The binder in this series covered a broad face of an SCP domain-containing protein, made up of an exposed stretch of β-strand and the loops and helices on either side of it. All structures and binding outcomes described here are computational predictions, and none comes from an experiment.

Target sequence: MSCKKGTDDSPGTNDPPVLSTATNINNETLLKLVNDTRLAGCNCGTTVMPPFGALAWSPNLGAAAIGHSKYMASIKTLTHTSANGDNVGARVKATGYNWTSVGENTAVGQSTEVQVFNDWIKSEDHCKNIMNANFKEMGAAKTDNYWVQVFAAK

Starting minibinder, 78 residues: MKKVPIKVIVNDKQFKEVSKEIENKFDPEFKMLPIGPKLDLKGKNKNGEDLYLLEIPVDKKDKKDAEKEAEKIVKRLQ

Folding the sequences together gives this model.
Amino acid sequence: MSCKKGTDDSPGTNDPPVLSTATNINNETLLKLVNDTRLAGCNCGTTVMPPFGALAWSPNLGAAAIGHSKYMASIKTLTHTSANGDNVGARVKATGYNWTSVGENTAVGQSTEVQVFNDWIKSEDHCKNIMNANFKEMGAAKTDNYWVQVFAAK
Amino acid sequence: MKKVPIKVIVNDKQFKEVSKEIENKFDPEFKMLPIGPKLDLKGKNKNGEDLYLLEIPVDKKDKKDAEKEAEKIVKRLQ
């Protein structure tokens, strides 16, 4: 229950957040950045996005993000298209996730979850994916310096 | 630069090509944060093919040209 007994208040008992070895990011850190913004509302460029509900993490969306981040790193190129021509919708469906809505943000070069989140938020269209009321779940991953963030709803 | 979505109804054969060609033609310089498509399943056509609403952000000045290009691709890939 109480994260207030957690690492922020207890000197010498705080460990830094541990990166997930599957996604190579701190899943909790990125999800919290997203959800704090969704719950507060945000101006995406000139578009006012009112407060919306929090996203839940999905291992299936994480798996889709892992695979695509590895692909982009292997070709050293940002793309929303896999080698076989699949888009994010096809990649997510391949995990067994039957979406009715799906979207994706990508980035290259950022070192931390805070950096990539801030860059996505200042980009109007990436911000609109983060703030989209139709999405209920998120996953994300990084390979080398290539980031993938996947949103969906069943 | 203000982005606005183009919206187009596509089937499985069309949505990959529309996304790819619109990105290539209308997003020439934003290498760090490329604009990705958003897809929403809308149902099926009379032939049982899944239909999707594809939304692709483009610069406002390009909206009409991007819509025209998207419709050309849809027509070509029917």

A script chose the mutations, which were always in the binder. Each step was made on, and compared with, the best design up to that point, which I'll call the template. The first template was the starting design, which could not be placed reliably on the target.

## Step 1: L41→P

Applied to the template, L41→P was predicted to disfavor binding. Neither version docked convincingly, so contacts can't explain the result. Position 41 lay in the binder's third strand, though, and proline lacks the backbone NH that strands use for pairing, which may have been the cost. The template stayed.

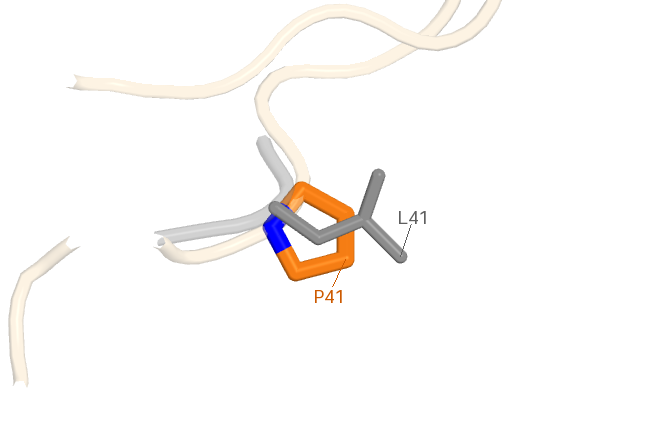
L41→P with the old binder laid onto the new pose, the old side chain gray and the new one orange; target residues are blue in close-ups, but none is near enough to draw here. These views use one predicted model apiece and draw its polar contacts as dashes; the text counts only contacts that most of the models share.

## Step 2: L33→P

Next came L33→P, which made little difference to predicted binding and was not kept. With either residue at this second-strand position, the binder had no dependable placement, so the tie says little about what the position needs in a formed interface.

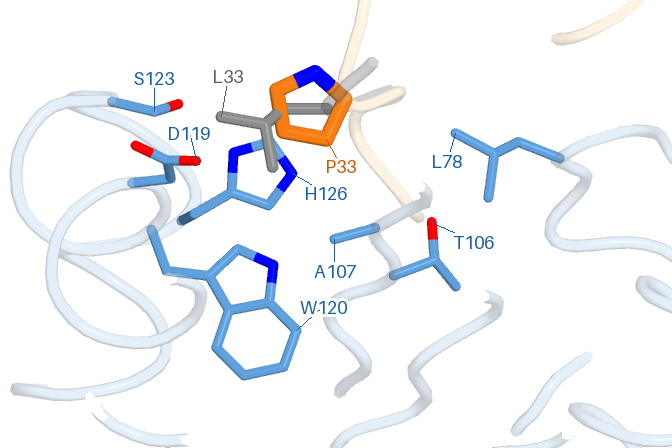
L33→P with target residues including A107, D119 and H126.

## Step 3: P37→Y + K38→A

With P37→Y + K38→A applied, computed binding was reduced, and the pair was dropped. It traded a rigid loop proline for an aromatic ring and removed a positive charge from the start of the third strand. The binding mode remained uncertain, and neither mutation can be blamed individually.

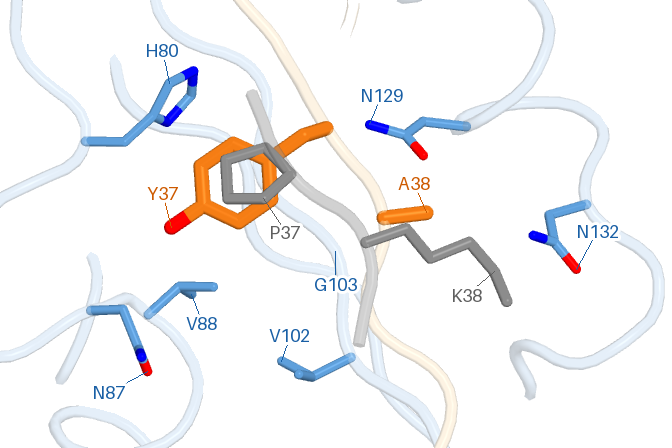
P37→Y + K38→A with target residues including H80, V102 and N129.

## Step 4: F15→S

The F15→S variant looked like a far better binder than the template in the predictions. The binder now settled into a defined position, with S15, in its first helix, hydrogen bonding to target N87 through both backbone and side chain. A small hydroxyl suits the polar amide of an asparagine, whereas the phenyl ring may have kept the helix from approaching that target loop. This variant became the template.

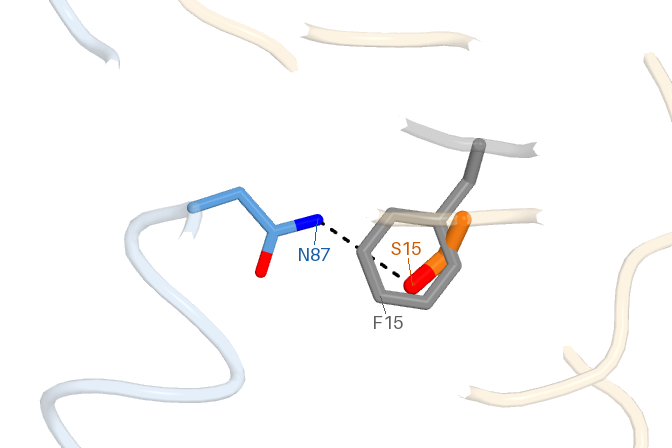
F15→S with target N87.

## Step 5: G36→Y

With G36→Y in place, the binder was predicted to underperform the template by a wide margin. G36, in the loop between the second and third strands, had made a backbone hydrogen bond to target H80, while the tyrosine variant had no reliable placement. Glycine fits tight spaces and allows unusual backbone angles, and this loop probably needed one or both. G36 stayed.

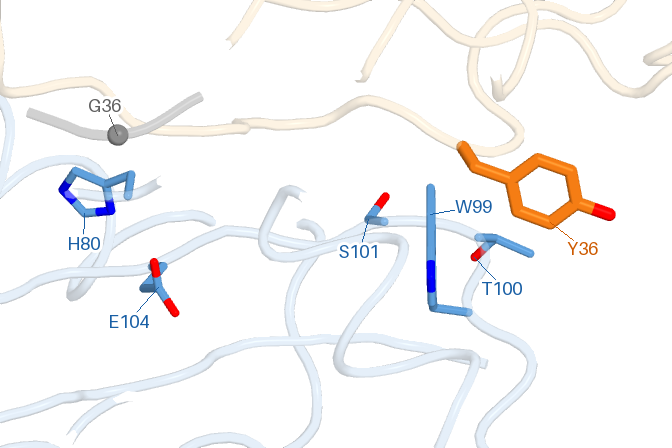
G36→Y laid onto the earlier design's pose, with target H80, W99, T100, S101 and E104.

## Step 6: Y52→D

Y52→D yielded a binder expected to grip the target far less firmly than the template, and it was discarded. From the fourth strand, Y52 had rested against target W99 and hydrogen bonded to target K93. Aspartate could in principle pair with a lysine, but it is short and has no ring to offer a tryptophan, which may be why the variant no longer docked convincingly.

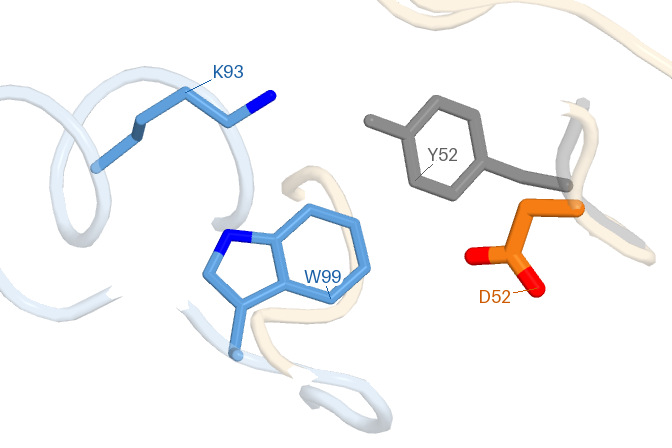
Y52→D laid onto the earlier design's pose, with target K93 and W99.

## Step 7: E23→D

Made on the template, E23→D disfavored modelled binding. E23, in the first helix, had hydrogen bonded to target T79 and T81, leaned on T79 and reached the backbone of target H80. Aspartate kept the threonine hydrogen bonds but lost the rest, and binder L33 lost contact with target H126. The charge was unchanged, so glutamate's extra reach probably mattered. E23 was retained.

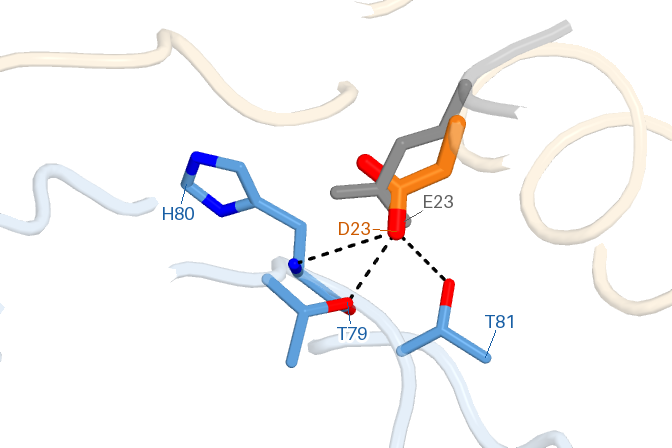
E23→D with target T79, H80 and T81.

## Step 8: Y52→V

Now for Y52→V, which badly hurt predicted binding and was not adopted. Valine still touched target W99 but could not hydrogen bond to target K93. Elsewhere, binder S15 lost its backbone bond to target N87, and binder L33 and P57 came away from target H126 and D125, respectively. Together with Y52→D, this suggests that the site favored tyrosine's combination of a large ring and a polar tip.

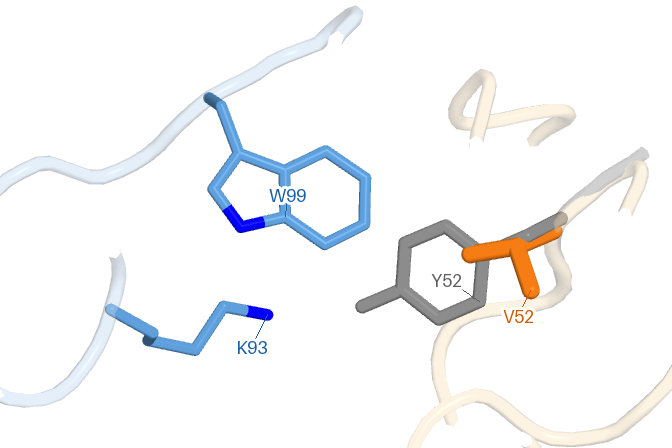
Y52→V with target K93 and W99.

## Step 9: K16→R

With K16→R applied, predicted binding was about maintained. Either side chain reached from the first helix to lie against target D86 and form a salt bridge, as one would expect of two long cations. The contact between binder L33 and target H126 vanished here too, at no evident cost. The template kept K16.

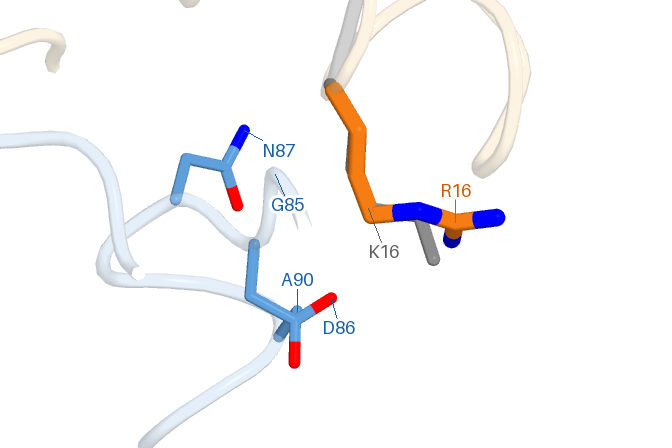
K16→R with target G85, D86, N87 and A90.

## Step 10: D40→N

The D40→N variant looked neither better nor worse than the template in the calculations, so D40 remained. Both residues hydrogen bonded from the third strand to target S101. A serine hydroxyl can partner an amide or a carboxylate, so the charge was apparently dispensable.

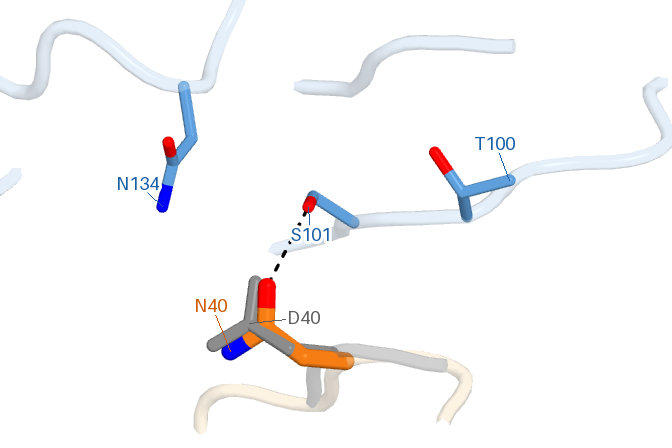
D40→N with target T100, S101 and N134.

## Step 11: E23→Q + L39→D

With E23→Q + L39→D in place, the binder fell far short of the template in predicted binding. It lost its defined position and was set aside. Third-strand L39 had nestled against target W99 and V102 while pairing with the V102 backbone, and a carboxylate is a poor match for such a hydrophobic patch. Glutamine might also have weakened the hydrogen bonds from binder position 23 to target T79, H80 and T81, so the two effects can't be separated.

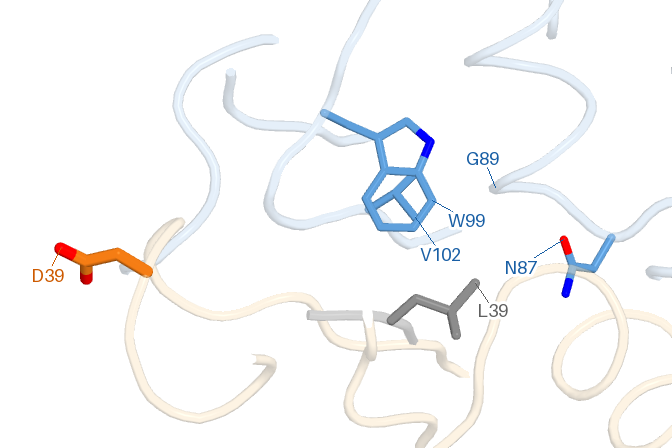
L39→D laid onto the earlier design's pose, with target N87, G89, W99 and V102.

## Step 12: S19→A + K20→I

S19→A + K20→I gave a binder predicted to hold the target much less firmly than the template. In the first helix, S19 had hydrogen bonded to target N87, and K20 had lain against target T81. The variant could not be placed with confidence. Removing the hydroxyl, setting a branched hydrocarbon beside a polar loop, or both could have been responsible. Neither mutation was kept.

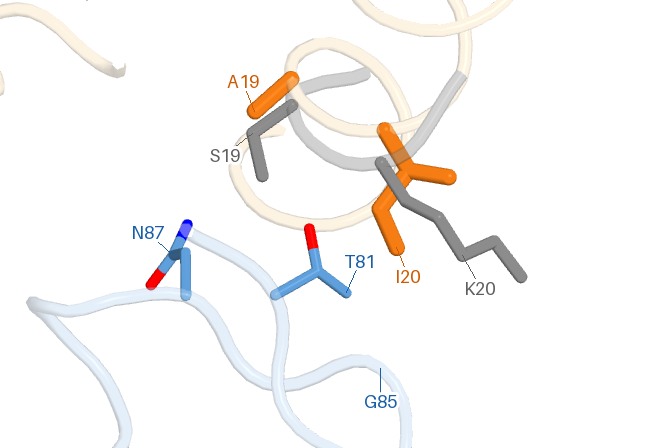
S19→A + K20→I with target T81, G85 and N87.

## Step 13: L39→Y

Applied to the template, L39→Y strongly disfavored computed binding. Leucine's contacts with target W99 and V102, backbone pairing included, disappeared, and tyrosine found no lasting partner. Binder S15 and S19 each lost a hydrogen bond to target N87, and binder L33 left target H126. The ring was probably too bulky for the space leucine filled, unsettling the wider interface. L39 stayed.

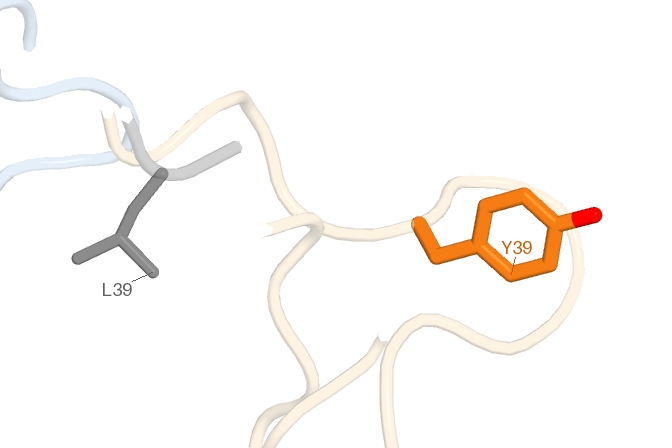
L39→Y with the old binder laid onto the new pose and no target residue near enough to draw.

## Step 14: I35→R + L41→S

Let's turn to I35→R + L41→S, which hurt predicted binding severely and was rejected. Second-strand I35 had sat against target D125 and H126. Arginine kept those contacts, added backbone hydrogen bonds to both and reached target N129, while S41 preserved leucine's contact and backbone pairing with target T100.

The surroundings shifted as well. Binder K3 met target D125 and binder M32 met target D119 and H126, but binder K16 stopped resting on target D86, and binder L33 lost target A107 and H126. These exchanges don't clearly explain so large a drop, or show which mutation caused it.

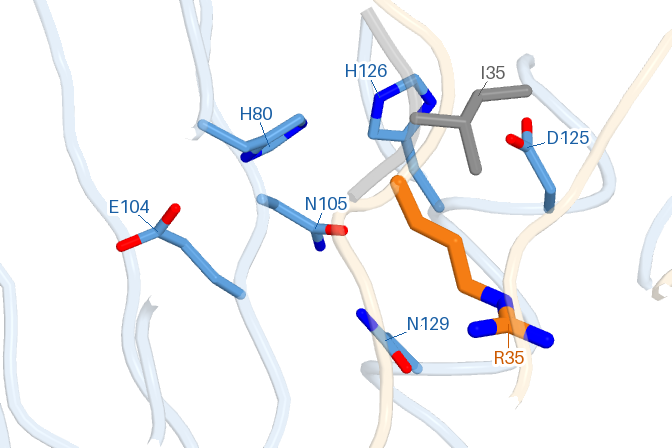
I35→R with target residues including D125, H126 and N129.

## Step 15: G36→E

With G36→E applied, modelled binding was sharply reduced. Glutamate touched target H80 and H126 and hydrogen bonded to the latter, but brought its negative charge close to target D125. The backbone bond from position 36 to target H80 gave way to one from binder I35. Binder P34 lost its backbone bonds to both histidines, and binder L33 lost target A107.

Repulsion may have contributed, but uncharged tyrosine had also fared badly, so a need for glycine's size or flexibility is the likelier shared reason. The template was unchanged.

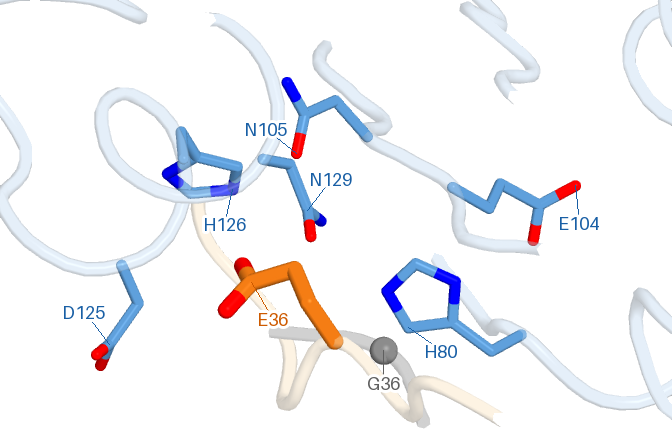
G36→E with target residues including H80, D125 and H126.

## Step 16: P34→Q

The P34→Q variant was predicted to be a better binder than the template. Proline, in the second strand, had touched target L78 and H80 and made backbone hydrogen bonds to target H80 and H126. Glutamine kept all of that, lay against target T79 and bonded to its backbone, and added backbone hydrogen bonds with target T106.

Backbone pairing also appeared on either side, between binder M32 and target V108 and between binder G36 and target E104, and the binder's I35 backbone bonded to target H126. Supplying the NH that proline lacks plausibly let this segment zip along the target strand. P34→Q joined F15→S in the template.

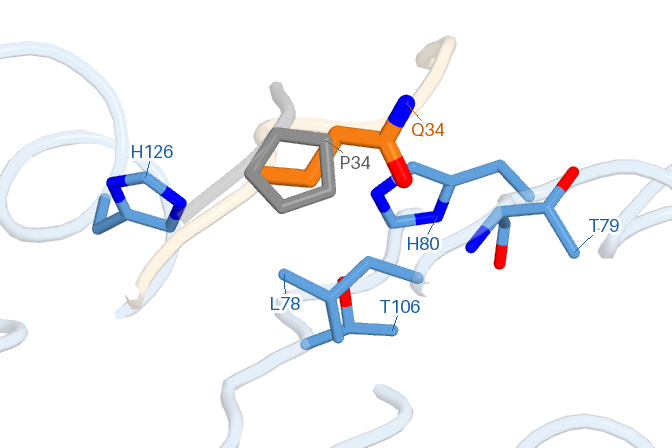
P34→Q with target L78, T79, H80, T106 and H126.

## Step 17: K2→R + F30→N

With K2→R + F30→N in place, the binder outperformed the template in the predictions, and both loop mutations were carried forward. Arginine kept lysine's salt bridge to target E124, although it came near the positive charge of target K128. Binder position 30 only grazed target L78 before and after. The contacts don't account for the gain, and neither mutation was tried alone.

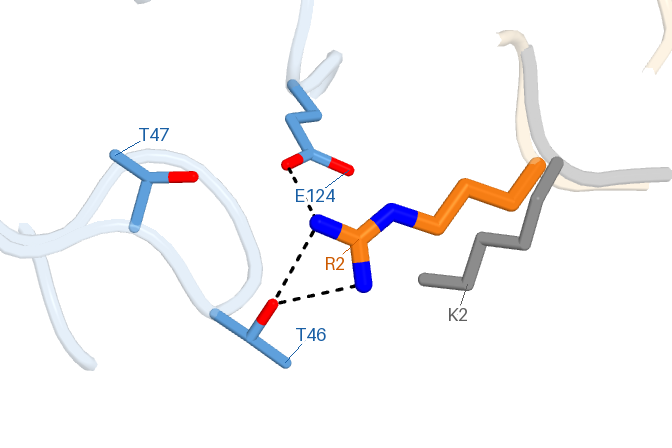
K2→R with target T46, T47 and E124.

## Step 18: L33→E + Q34→E

L33→E + Q34→E yielded a binder expected to grip less firmly than the template, and it was not kept. L33 had fitted against target A107, D119 and H126. E33 kept only the histidine contact and put its charge near the acidic D119. E34 preserved glutamine's backbone hydrogen bonds but lost its hold on target T79, and binder P57 left target D125. Repulsion and lost packing are both plausible causes, and either mutation may have contributed.

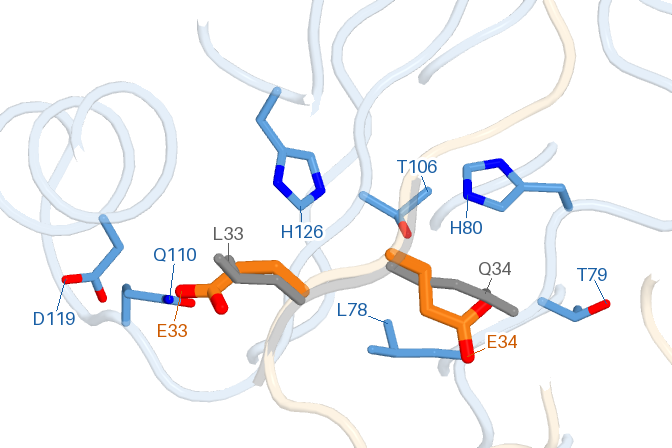
L33→E + Q34→E with target residues including T79, T106, D119 and H126.

## Step 19: Q34→P

Applied to the template, the reversion Q34→P disfavored predicted binding. Proline retained only the backbone hydrogen bonds to target H80 and H126. Pairing with target T106 was gone, as was that between binder M32 and target V108, and binder L33 lost target A107 and D119. This mirrored step 16 and supported the idea that proline interrupted strand pairing. Q34 stayed.

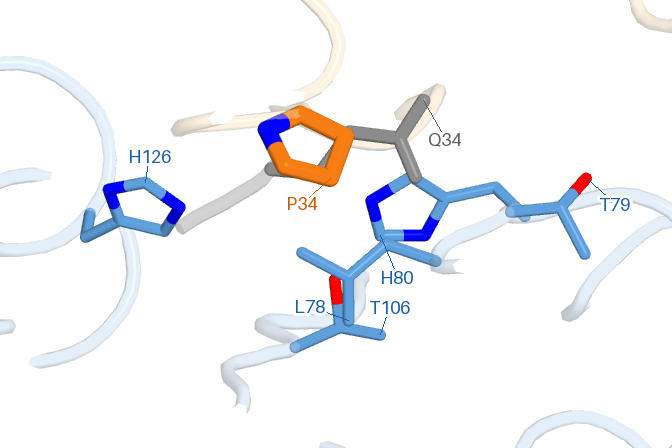
Q34→P with target L78, T79, H80, T106 and H126.

## The design and its interface

The best design overall came from step 17 and carried K2→R + F15→S + F30→N + P34→Q. It was predicted to bind far better than the start, with a confidently modelled interface.

Its sequence: MRKVPIKVIVNDKQSKEVSKEIENKFDPENKMLQIGPKLDLKGKNKNGEDLYLLEIPVDKKDKKDAEKEAEKIVKRLQ

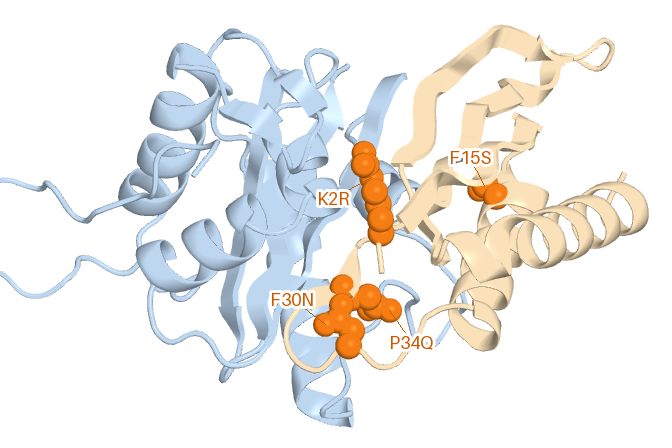
The whole final complex, with the target pale blue, the binder pale orange and the side chains that differ from the start as orange spheres.

Against this target, the predictions favored a binder that paired its backbone with the exposed strand, using binder positions 32, 34, 36, 39 and 41 opposite target V108, T106, E104, V102 and T100. Along that stretch they preferred glutamine to proline at 34, glycine at 36, and leucine at 39 for the patch formed by target W99 and V102. Aliphatic residues at binder positions 33, 35 and 41 also looked worth keeping, though that evidence came mostly from paired mutations.

On the binder's helix, they favored a small polar residue at 15 facing target N87, probably another at 19, and glutamate's full length at 23 for the target loop from T79 to T81. On the fourth strand, they favored tyrosine at 52 to span target K93 and W99. Lysine or arginine served at binder position 16, and aspartate or asparagine at 40.

The changes they argued against were bulk at binder positions 15, 36 and 39, shorter side chains at 23 and 52, and probably acidic groups beside target D119, D125 or W99. Extra contacts alone were no guide, since some variants that gained them lost others nearby and were predicted to bind far worse.